Mutating a minibinder against a Mut7-C RNAse domain-containing protein

The target was a Mut7-C RNAse domain-containing protein from Nitrososphaerota.

Target sequence: MRRGASREPKFLTDSMHGKLTRWLRMLGYDTIYYPREDDEIVQKAYEEGRIVLTSDTELYKRILSMGGQSILLPLSGTENQLSHIAIHLMGEYGISYDDFLAVKFRLCSLCNGQLQPSSNKRWKCGSCGQEYWVGGHWKNITRTLERVRKLVEDLSKG

Starting binder sequence: NSSFVENNLLVVQMRQAAIMFVEEAAETGDPEQARENLEELIEEAREIYEEFGLTEEQFEEGAEIVRREFEERLEEVFQ

Predicted complex (target, then binder):
């Protein structure tokens, strides 16, 4: 499991996880949305050293059997999926839950490109031009992430 | 205690935003705008700190930590 892991975890999400992909990018994690066939997912994850995030038990087991990295996601909503990822990253990478769950404003949630300042409280993706800001949405985003943190606490207590 | 405050998600998130404001100021050359942005953020956070398990006193302690770190980073950029 820890063998082959990069210092900075990078992810690959399969189909049905587009919303999770955008959250992980907001949290500062290089994440590609790769809704392809299992053979292509395995190849891409291997080539780029990515942790495969999937709800498909067979894909999960296949990746682990080949020495790759994967997290088996619950079929529930994105908040519960983030809580499982948080626990995995703490255990395997030593990343604290509060550090994982803080928005970083580094990666474009739409295209995975790098963000850079463009004007007062505005950041822009250098690849696709999407703009982001620290403003009226940050409170709701942070409230959502506090709900995830509480789910982590519940899972940790058993 | 200060460890609980420093590691609280709301405080960590304010700290991340403060870093962004310093980086913006470095690009624009306008540290006063960054100070205004930080105080606006802290005022917005004041509306919700109880949802994160902070008392008023703990929130104000966290805001002061964020302000102190922010000013230190600004000084590093603008010397």
């Amino acid at each position: 499991m820890r063998r082959g892991a990069s210092r900075e975890p990078k992810f690959l999400t399969d189909s049905m996880h587009g919303k999770l992909t955008r959250w992980l990018r907001m949290l500062g994690y290089d994440t590609i949305y790769y809704p392809r066939e299992d053979d292509e997912i395995v190849q891409k994850a291997y080539e780029e050293g990515r942790i495969v995030l999937t709800s498909d038990t067979e894909l999960y087991k296949r990746i682990l059997s080949m020495g790759g990295q994967s997290i088996l996601l619950p079929l529930s909503g994105t908040e519960n999926q983030l809580s499982h990822i948080a626990i995995h990253l703490m255990g395997e990478y030593g990343i604290s839950y509060d550090d994982f769950l803080a928005v970083k404003f580094r990666l474009c949630s739409l295209c995975n490109g790098q963000l850079q300042p463009s004007s007062n409280k505005r950041w822009k993706c250098g690849s696709c031009g999407q703009e982001y800001w620290v403003g009226g949405h940050w409170k709701n985003i942070t409230r959502t992430l506090e709900r995830v943190r509480k789910l982590v606490e519940d899972l940790s207590k058993g | 205690n200060s460890s609980f405050v420093e590691n609280n998600l709301l405080v960590v998130q304010m700290r991340q935003a403060a870093i962004m404001f310093v980086e913006e100021a470095a690009e624009t050359g306008d540290p006063e705008q960054a100070r205004e942005n930080l105080e606006e953020l802290i005022e917005e956070a004041r509306e919700i700190y109880e949802e994160f398990g902070l008392t008023e006193e703990q929130f104000e302690e966290g805001a002061e930590i964020v302000r102190r770190e922010f000013e230190e980073r600004l000084e590093e950029v603008f010397q």

Nothing was measured at the bench; all structures and effects on binding were a model's predictions.

1. The first round tried I48W, and the variant was predicted to bind far more weakly than the starting design. I48, on the binder's third helix, had rested against target K139; with tryptophan there, the binder could not be placed reliably. The indole was probably too bulky for the space the isoleucine occupied.

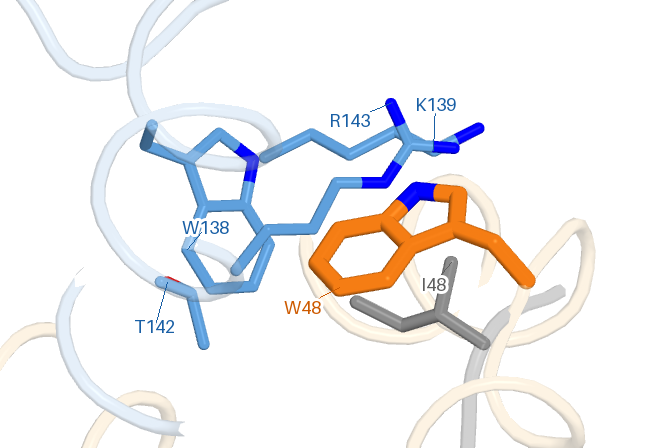
I48W near target W138, K139, T142 and R143, with the old side chain gray, the new one orange and target residues blue. The close-ups each come from a single predicted structure, whose polar contacts are dashed; a bond that most other predictions lack is treated as absent in the text.

2. V12Q left predicted affinity about where it was, and the starting design was retained. On the binder's second helix, valine had only grazed target D98 and A102, and glutamine grazed D98 alone. So marginal a contact presumably left little to gain or lose from a polar side chain.

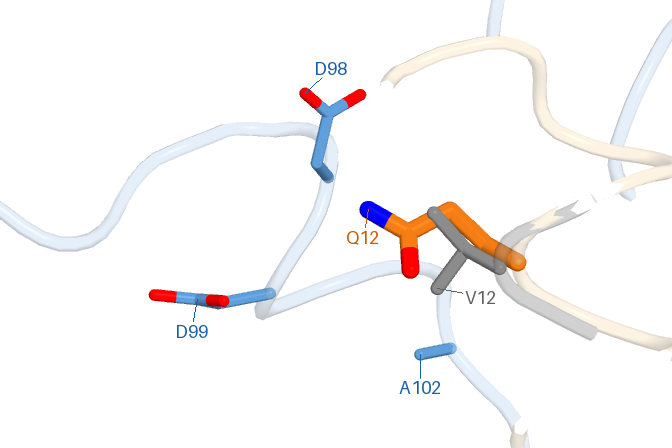
V12Q beside target D98, D99 and A102.

3. E24R+F52W made a much poorer predicted binder. Binder E24, on helix 2, had lain against target W123 and hydrogen-bonded to it and to the K121 backbone, while binder F52, on helix 3, had leaned on target T142 and E146. The variant gave no dependable complex. Either the charge reversal or the larger ring could have disrupted the fit, and their effects could not be separated.

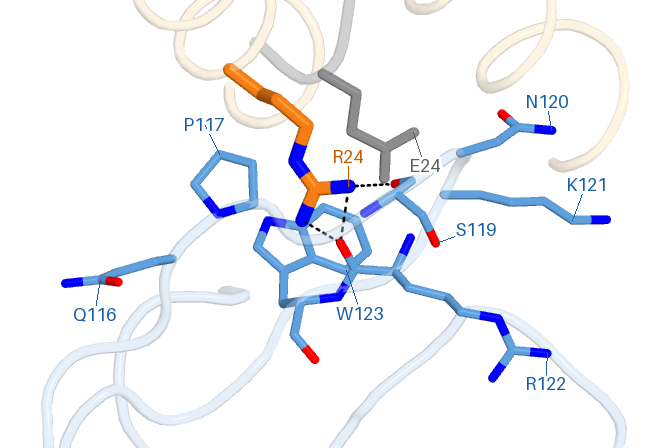
E24R with target P117, K121, W123 and their neighbours.

4. With A45S, predicted affinity was lower. Alanine and serine both sat against target W138 from binder helix 3, so the contacts alone did not explain the loss. One possibility is that the hydroxyl gave up water beside the indole without finding a new hydrogen-bond partner.

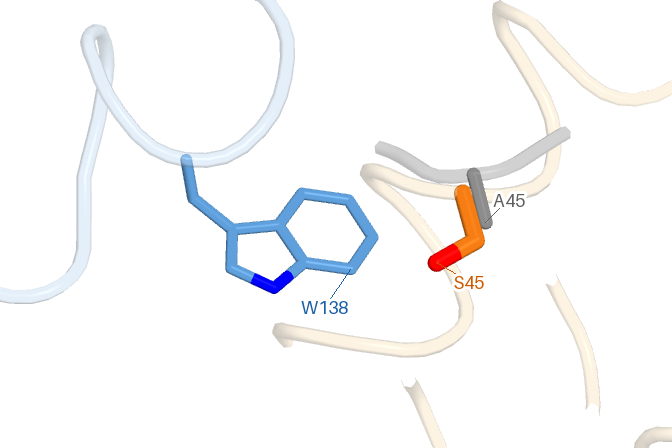
A45S next to target W138.

5. The A17I variant was predicted to bind more tightly. Alanine, on binder helix 2, had made no lasting contact, whereas isoleucine reached target F105, V134 and W138, apparently filling vacant space over a hydrophobic patch. Elsewhere, binder L9 gained contact with target D98 and A102, including a backbone hydrogen bond to D98, and binder F21 lost touch with target V134. This became the best design so far.

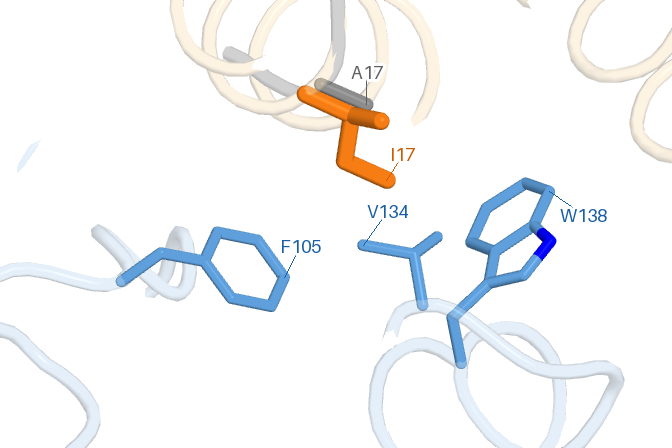
A17I among target F105, V134 and W138.

6. Adding Q13D+E44M to the A17I design lowered predicted affinity sharply. Binder Q13, on helix 2, had hydrogen-bonded to the target's V103 backbone amid A102, W138 and T142. Binder E44, on helix 3, had hydrogen-bonded to target W138 and touched K139. No trustworthy binding mode emerged for the variant. Burying a charge at 13 and removing the hydrogen-bonding carboxylate at 44 were both plausible causes.

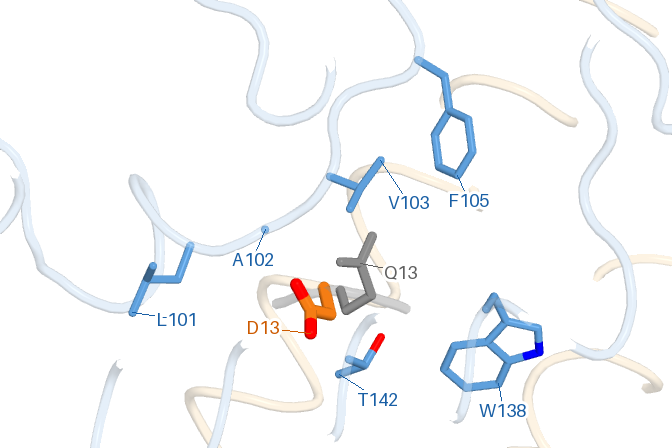
Q13D, laid onto the earlier design's pose, with target A102, V103, W138 and T142.

7. V12W was neither a better nor a poorer predicted binder than the best design so far, and it was not kept. Tryptophan lay against target D98, just as valine did in this background. The large ring found no further partner, as one might expect at the rim of an interface.

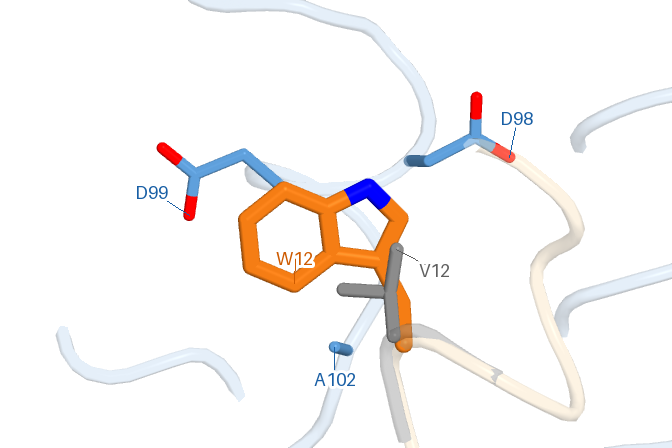
V12W alongside target D98, D99 and A102.

8. Predicted affinity was higher with T28F. Threonine, on binder helix 2, had no persistent partner, but phenylalanine lay along the target strand at P117, S118 and S119. Aromatic rings often sit well against proline and flat stretches of backbone, and the added surface probably outweighed the contact lost between binder I17 and target V134. T28F was carried forward with A17I.

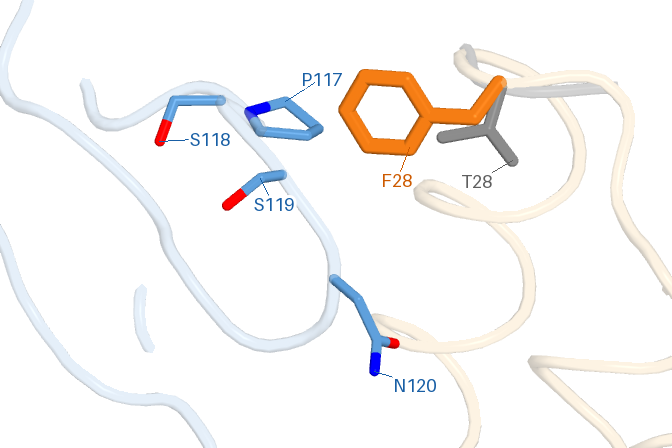
T28F with target P117, S118, S119 and N120.

9. Q13H+L41F was predicted to bind much more weakly than the A17I+T28F design. Histidine hydrogen-bonded to target T142 but lacked glutamine's bond to the V103 backbone. On binder helix 3, phenylalanine kept leucine's contact with target W138 and added V134. Neighbours shifted as well: binder I17 traded target W138 for V134, and binder L9 lost its backbone bond to target D98. The missing backbone bonds or crowding around W138 may have been responsible, but neither mutation was tested alone.

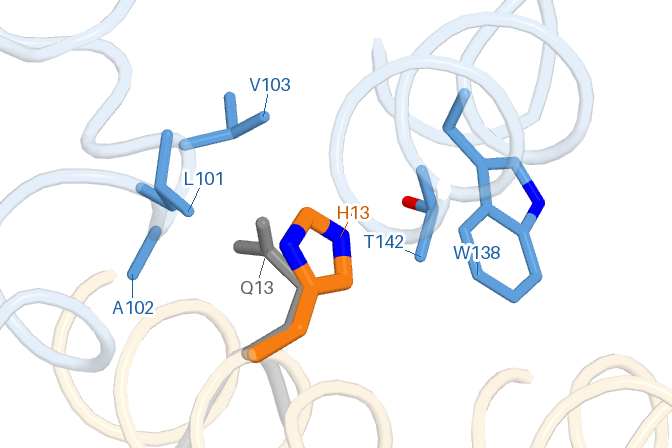
Q13H amid target L101, A102, V103, W138 and T142.

10. E23P made no appreciable difference to predicted affinity and was not carried forward. The glutamate, on binder helix 2, had formed a salt bridge with target R106 and touched W123; proline kept only the W123 contact. Binder M20 and E27 also parted from target V134 and P117, respectively. The salt bridge therefore seemed dispensable, and proline was tolerated here despite its tendency to disturb helices.

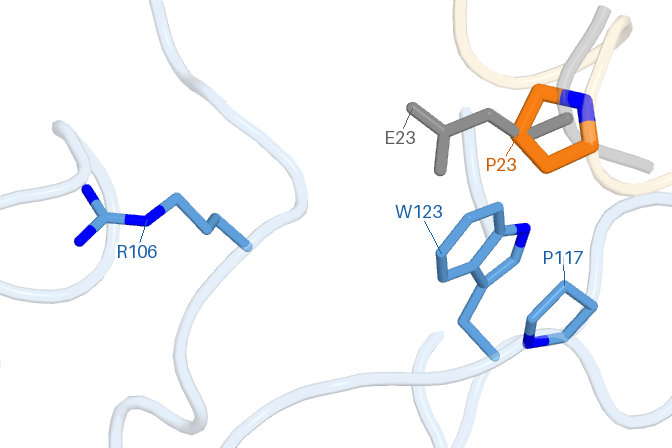
E23P near target R106, P117 and W123.

11. The pair E24D+E40V gave a poorer predicted binder. The shorter aspartate still hydrogen-bonded to the target's K121 backbone but no longer bonded to or touched W123. On binder helix 3, valine replaced a salt bridge to K121 with a glancing contact. Lost reach at 24, the lost polar partner at 40, or both could have accounted for the drop.

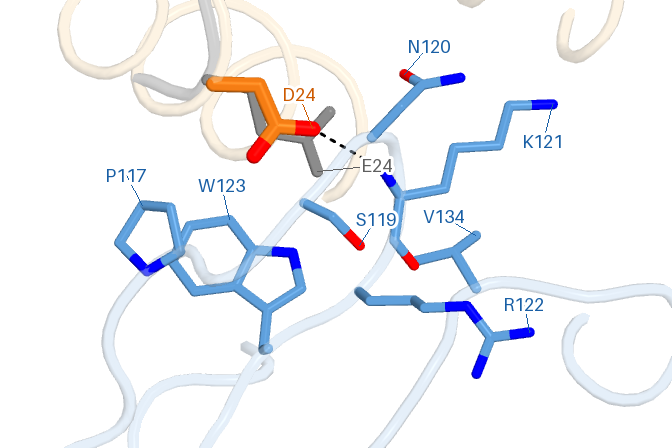
E24D with target K121, R122, W123 and nearby residues.

12. With V12T, predicted affinity was essentially unchanged, and valine stayed. Threonine, similar in shape, made the same contact with target D98. Together with the glutamine and tryptophan variants, this suggested that neither size nor polarity mattered much at binder position 12.

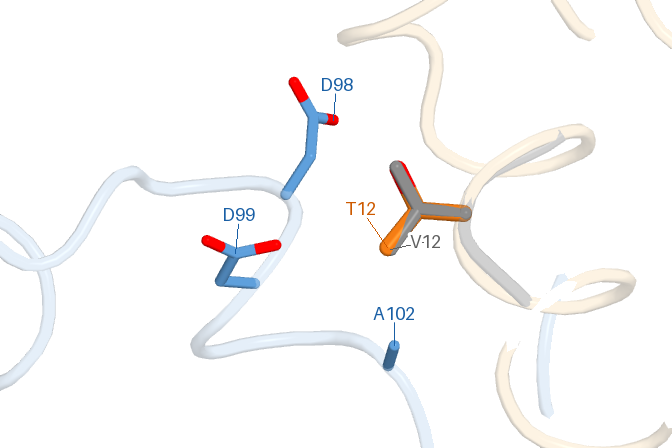
V12T next to target D98, D99 and A102.

13. E44K was predicted to bind far more weakly. The glutamate had hydrogen-bonded to target W138 and lain against both it and K139; with lysine, the model could not settle on a complex. Lysine cannot accept a hydrogen bond from the indole NH, and it would put positive charge beside K139, so both effects probably contributed. This single mutation showed that position 44 was sensitive in itself.

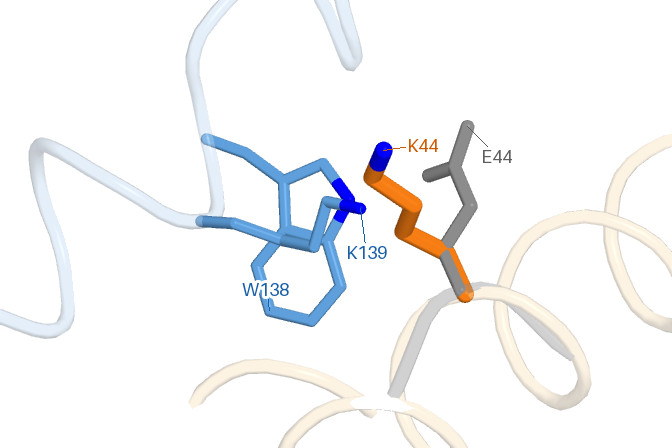
E44K, laid onto the earlier design's pose, beside target W138 and K139.

14. The E40Q variant was predicted to bind about as tightly as the best design so far, which it did not replace. The salt bridge to target K121 became a neutral hydrogen bond. A polar partner for that lysine appeared to be enough, without any need for a formal charge.

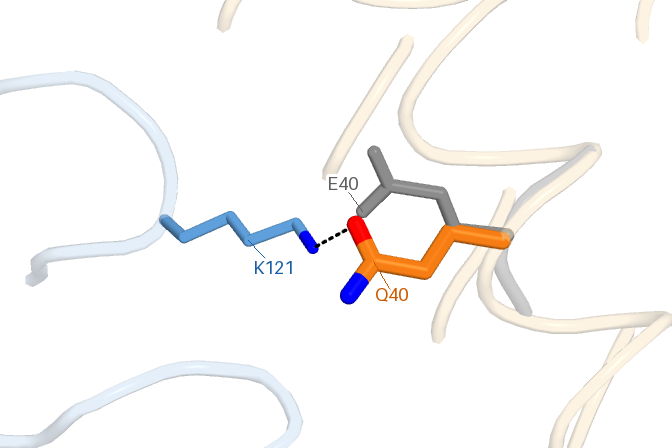
E40Q and target K121.

15. Predicted affinity held level with E24Q, and glutamate was retained. Glutamine gave up the interactions with target W123, but it touched P117 and N120 and hydrogen-bonded to the backbone of S119, K121 and R122. Binder E23 also lost target W123, while binder I17 regained target V134. An amide can donate as well as accept hydrogen bonds, and its new backbone partners may have offset the losses.

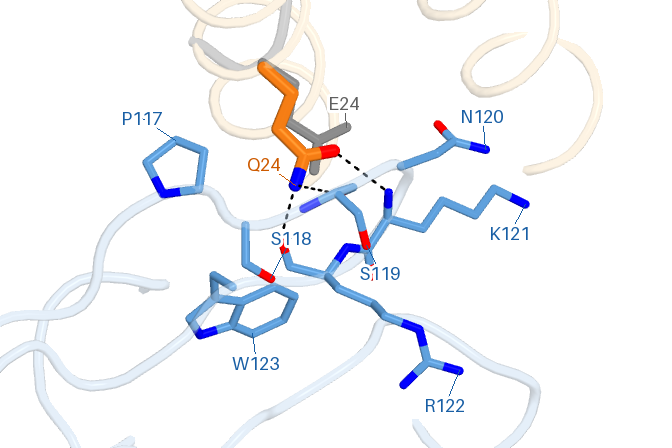
E24Q with the target segment from P117 to W123.

16. L41V produced a comparable predicted binder and was not adopted. The smaller valine still reached target W138, and binder E24 picked up a contact with target P117. A modest aliphatic side chain at 41 seemed sufficient to cover this part of the tryptophan.

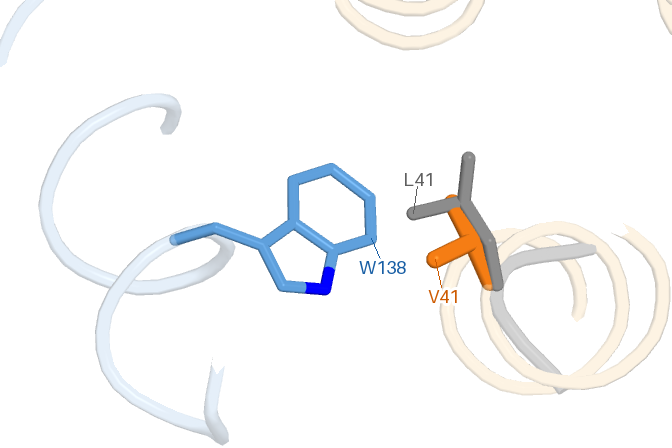
L41V beside target W138.

17. For L9S+E44N, predicted affinity was far lower. Binder L9, on helix 2, had nestled among target D98, L101, A102, T142, L145 and E146; serine exchanged most of that for hydrogen bonds to E146 and R149. Asparagine at 44 only brushed target W138 and K139, without the hydrogen bond to W138, and binder Q13 lost contact with target A102 and W138. The new polar bonds apparently did not compensate, though the loss could not be assigned to either mutation alone.

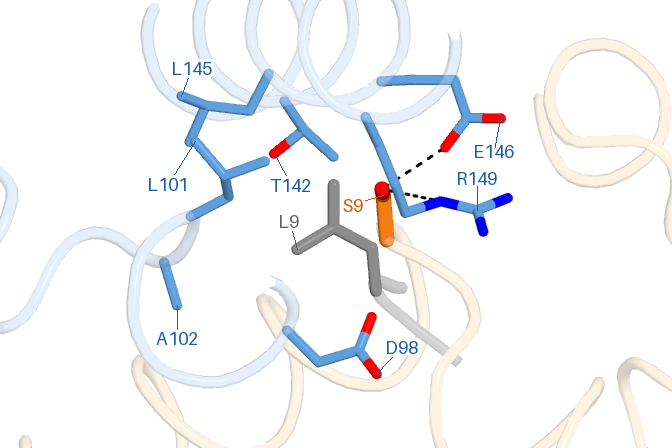
L9S with target L101, L145, E146, R149 and their neighbours.

18. Q13N+M20A gave a better predicted binder, and both mutations were kept. Asparagine shed glutamine's packing contacts but preserved the hydrogen bond to the target's V103 backbone and added one to that of L101. Alanine, on binder helix 2, still touched target F105 and W123, though no longer V134. Nearby, binder N7, L9 and V12 gained target D98, R149 and A102, respectively, while L9 lost target A102, T142 and its backbone bond to D98. The shorter amide may have matched the target backbone better, or the smaller residue at 20 may have let the helix settle; neither was isolated.

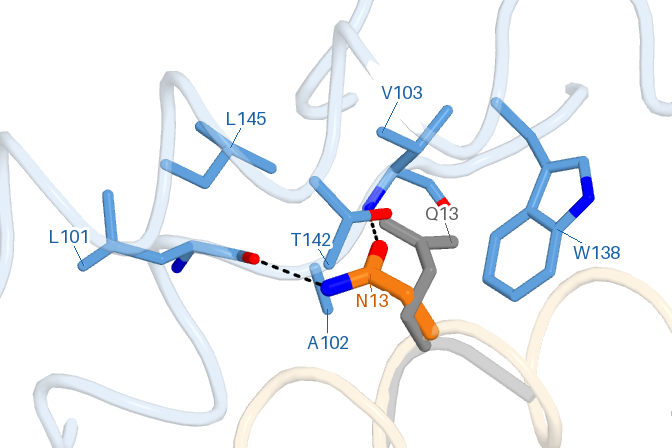
Q13N among target L101, A102, V103, W138, T142 and L145.

The best design overall carried Q13N+A17I+M20A+T28F. It was predicted to bind far more tightly than the starting design, and its interface was modelled with confidence.

Final binder sequence: NSSFVENNLLVVNMRQIAIAFVEEAAEFGDPEQARENLEELIEEAREIYEEFGLTEEQFEEGAEIVRREFEERLEEVFQ

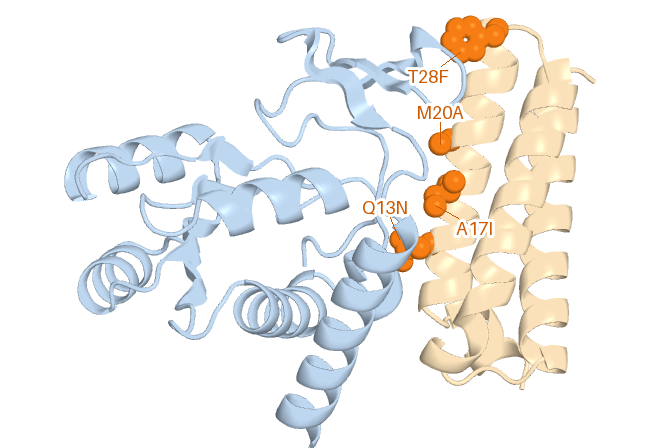
The final complex, with the target pale blue, the binder pale orange and side chains that differ from the start as orange spheres.

Taken together, the predictions favored a binder that covered the target's hydrophobic patch around F105 and W138 with nonpolar side chains of fitting size. That meant isoleucine at binder position 17, leucine or valine at 41, and alanine rather than serine at 45. Phenylalanine at 28 extended the interface onto the target's P117 strand. At the other end, binder L9 sat against target L101 and L145, although its contribution was never tested alone.

Among the polar positions, the predictions favored glutamate at binder position 44, beside target W138 and K139, and an amide at 13 that could bond to the target's V103 backbone, best as asparagine together with alanine at 20. Either glutamate or glutamine served at 24, next to the target's K121 loop. Binder position 12 accepted every residue tried, and the salt bridges from 23 and 40 could each be given up with little predicted effect.

The clearest things to avoid were tryptophan at binder position 48 and lysine at 44, followed by serine at 45. The predictions also disfavored aspartate or histidine at 13, arginine or aspartate at 24, and serine at 9, but each came with a second mutation, so those warnings were less certain.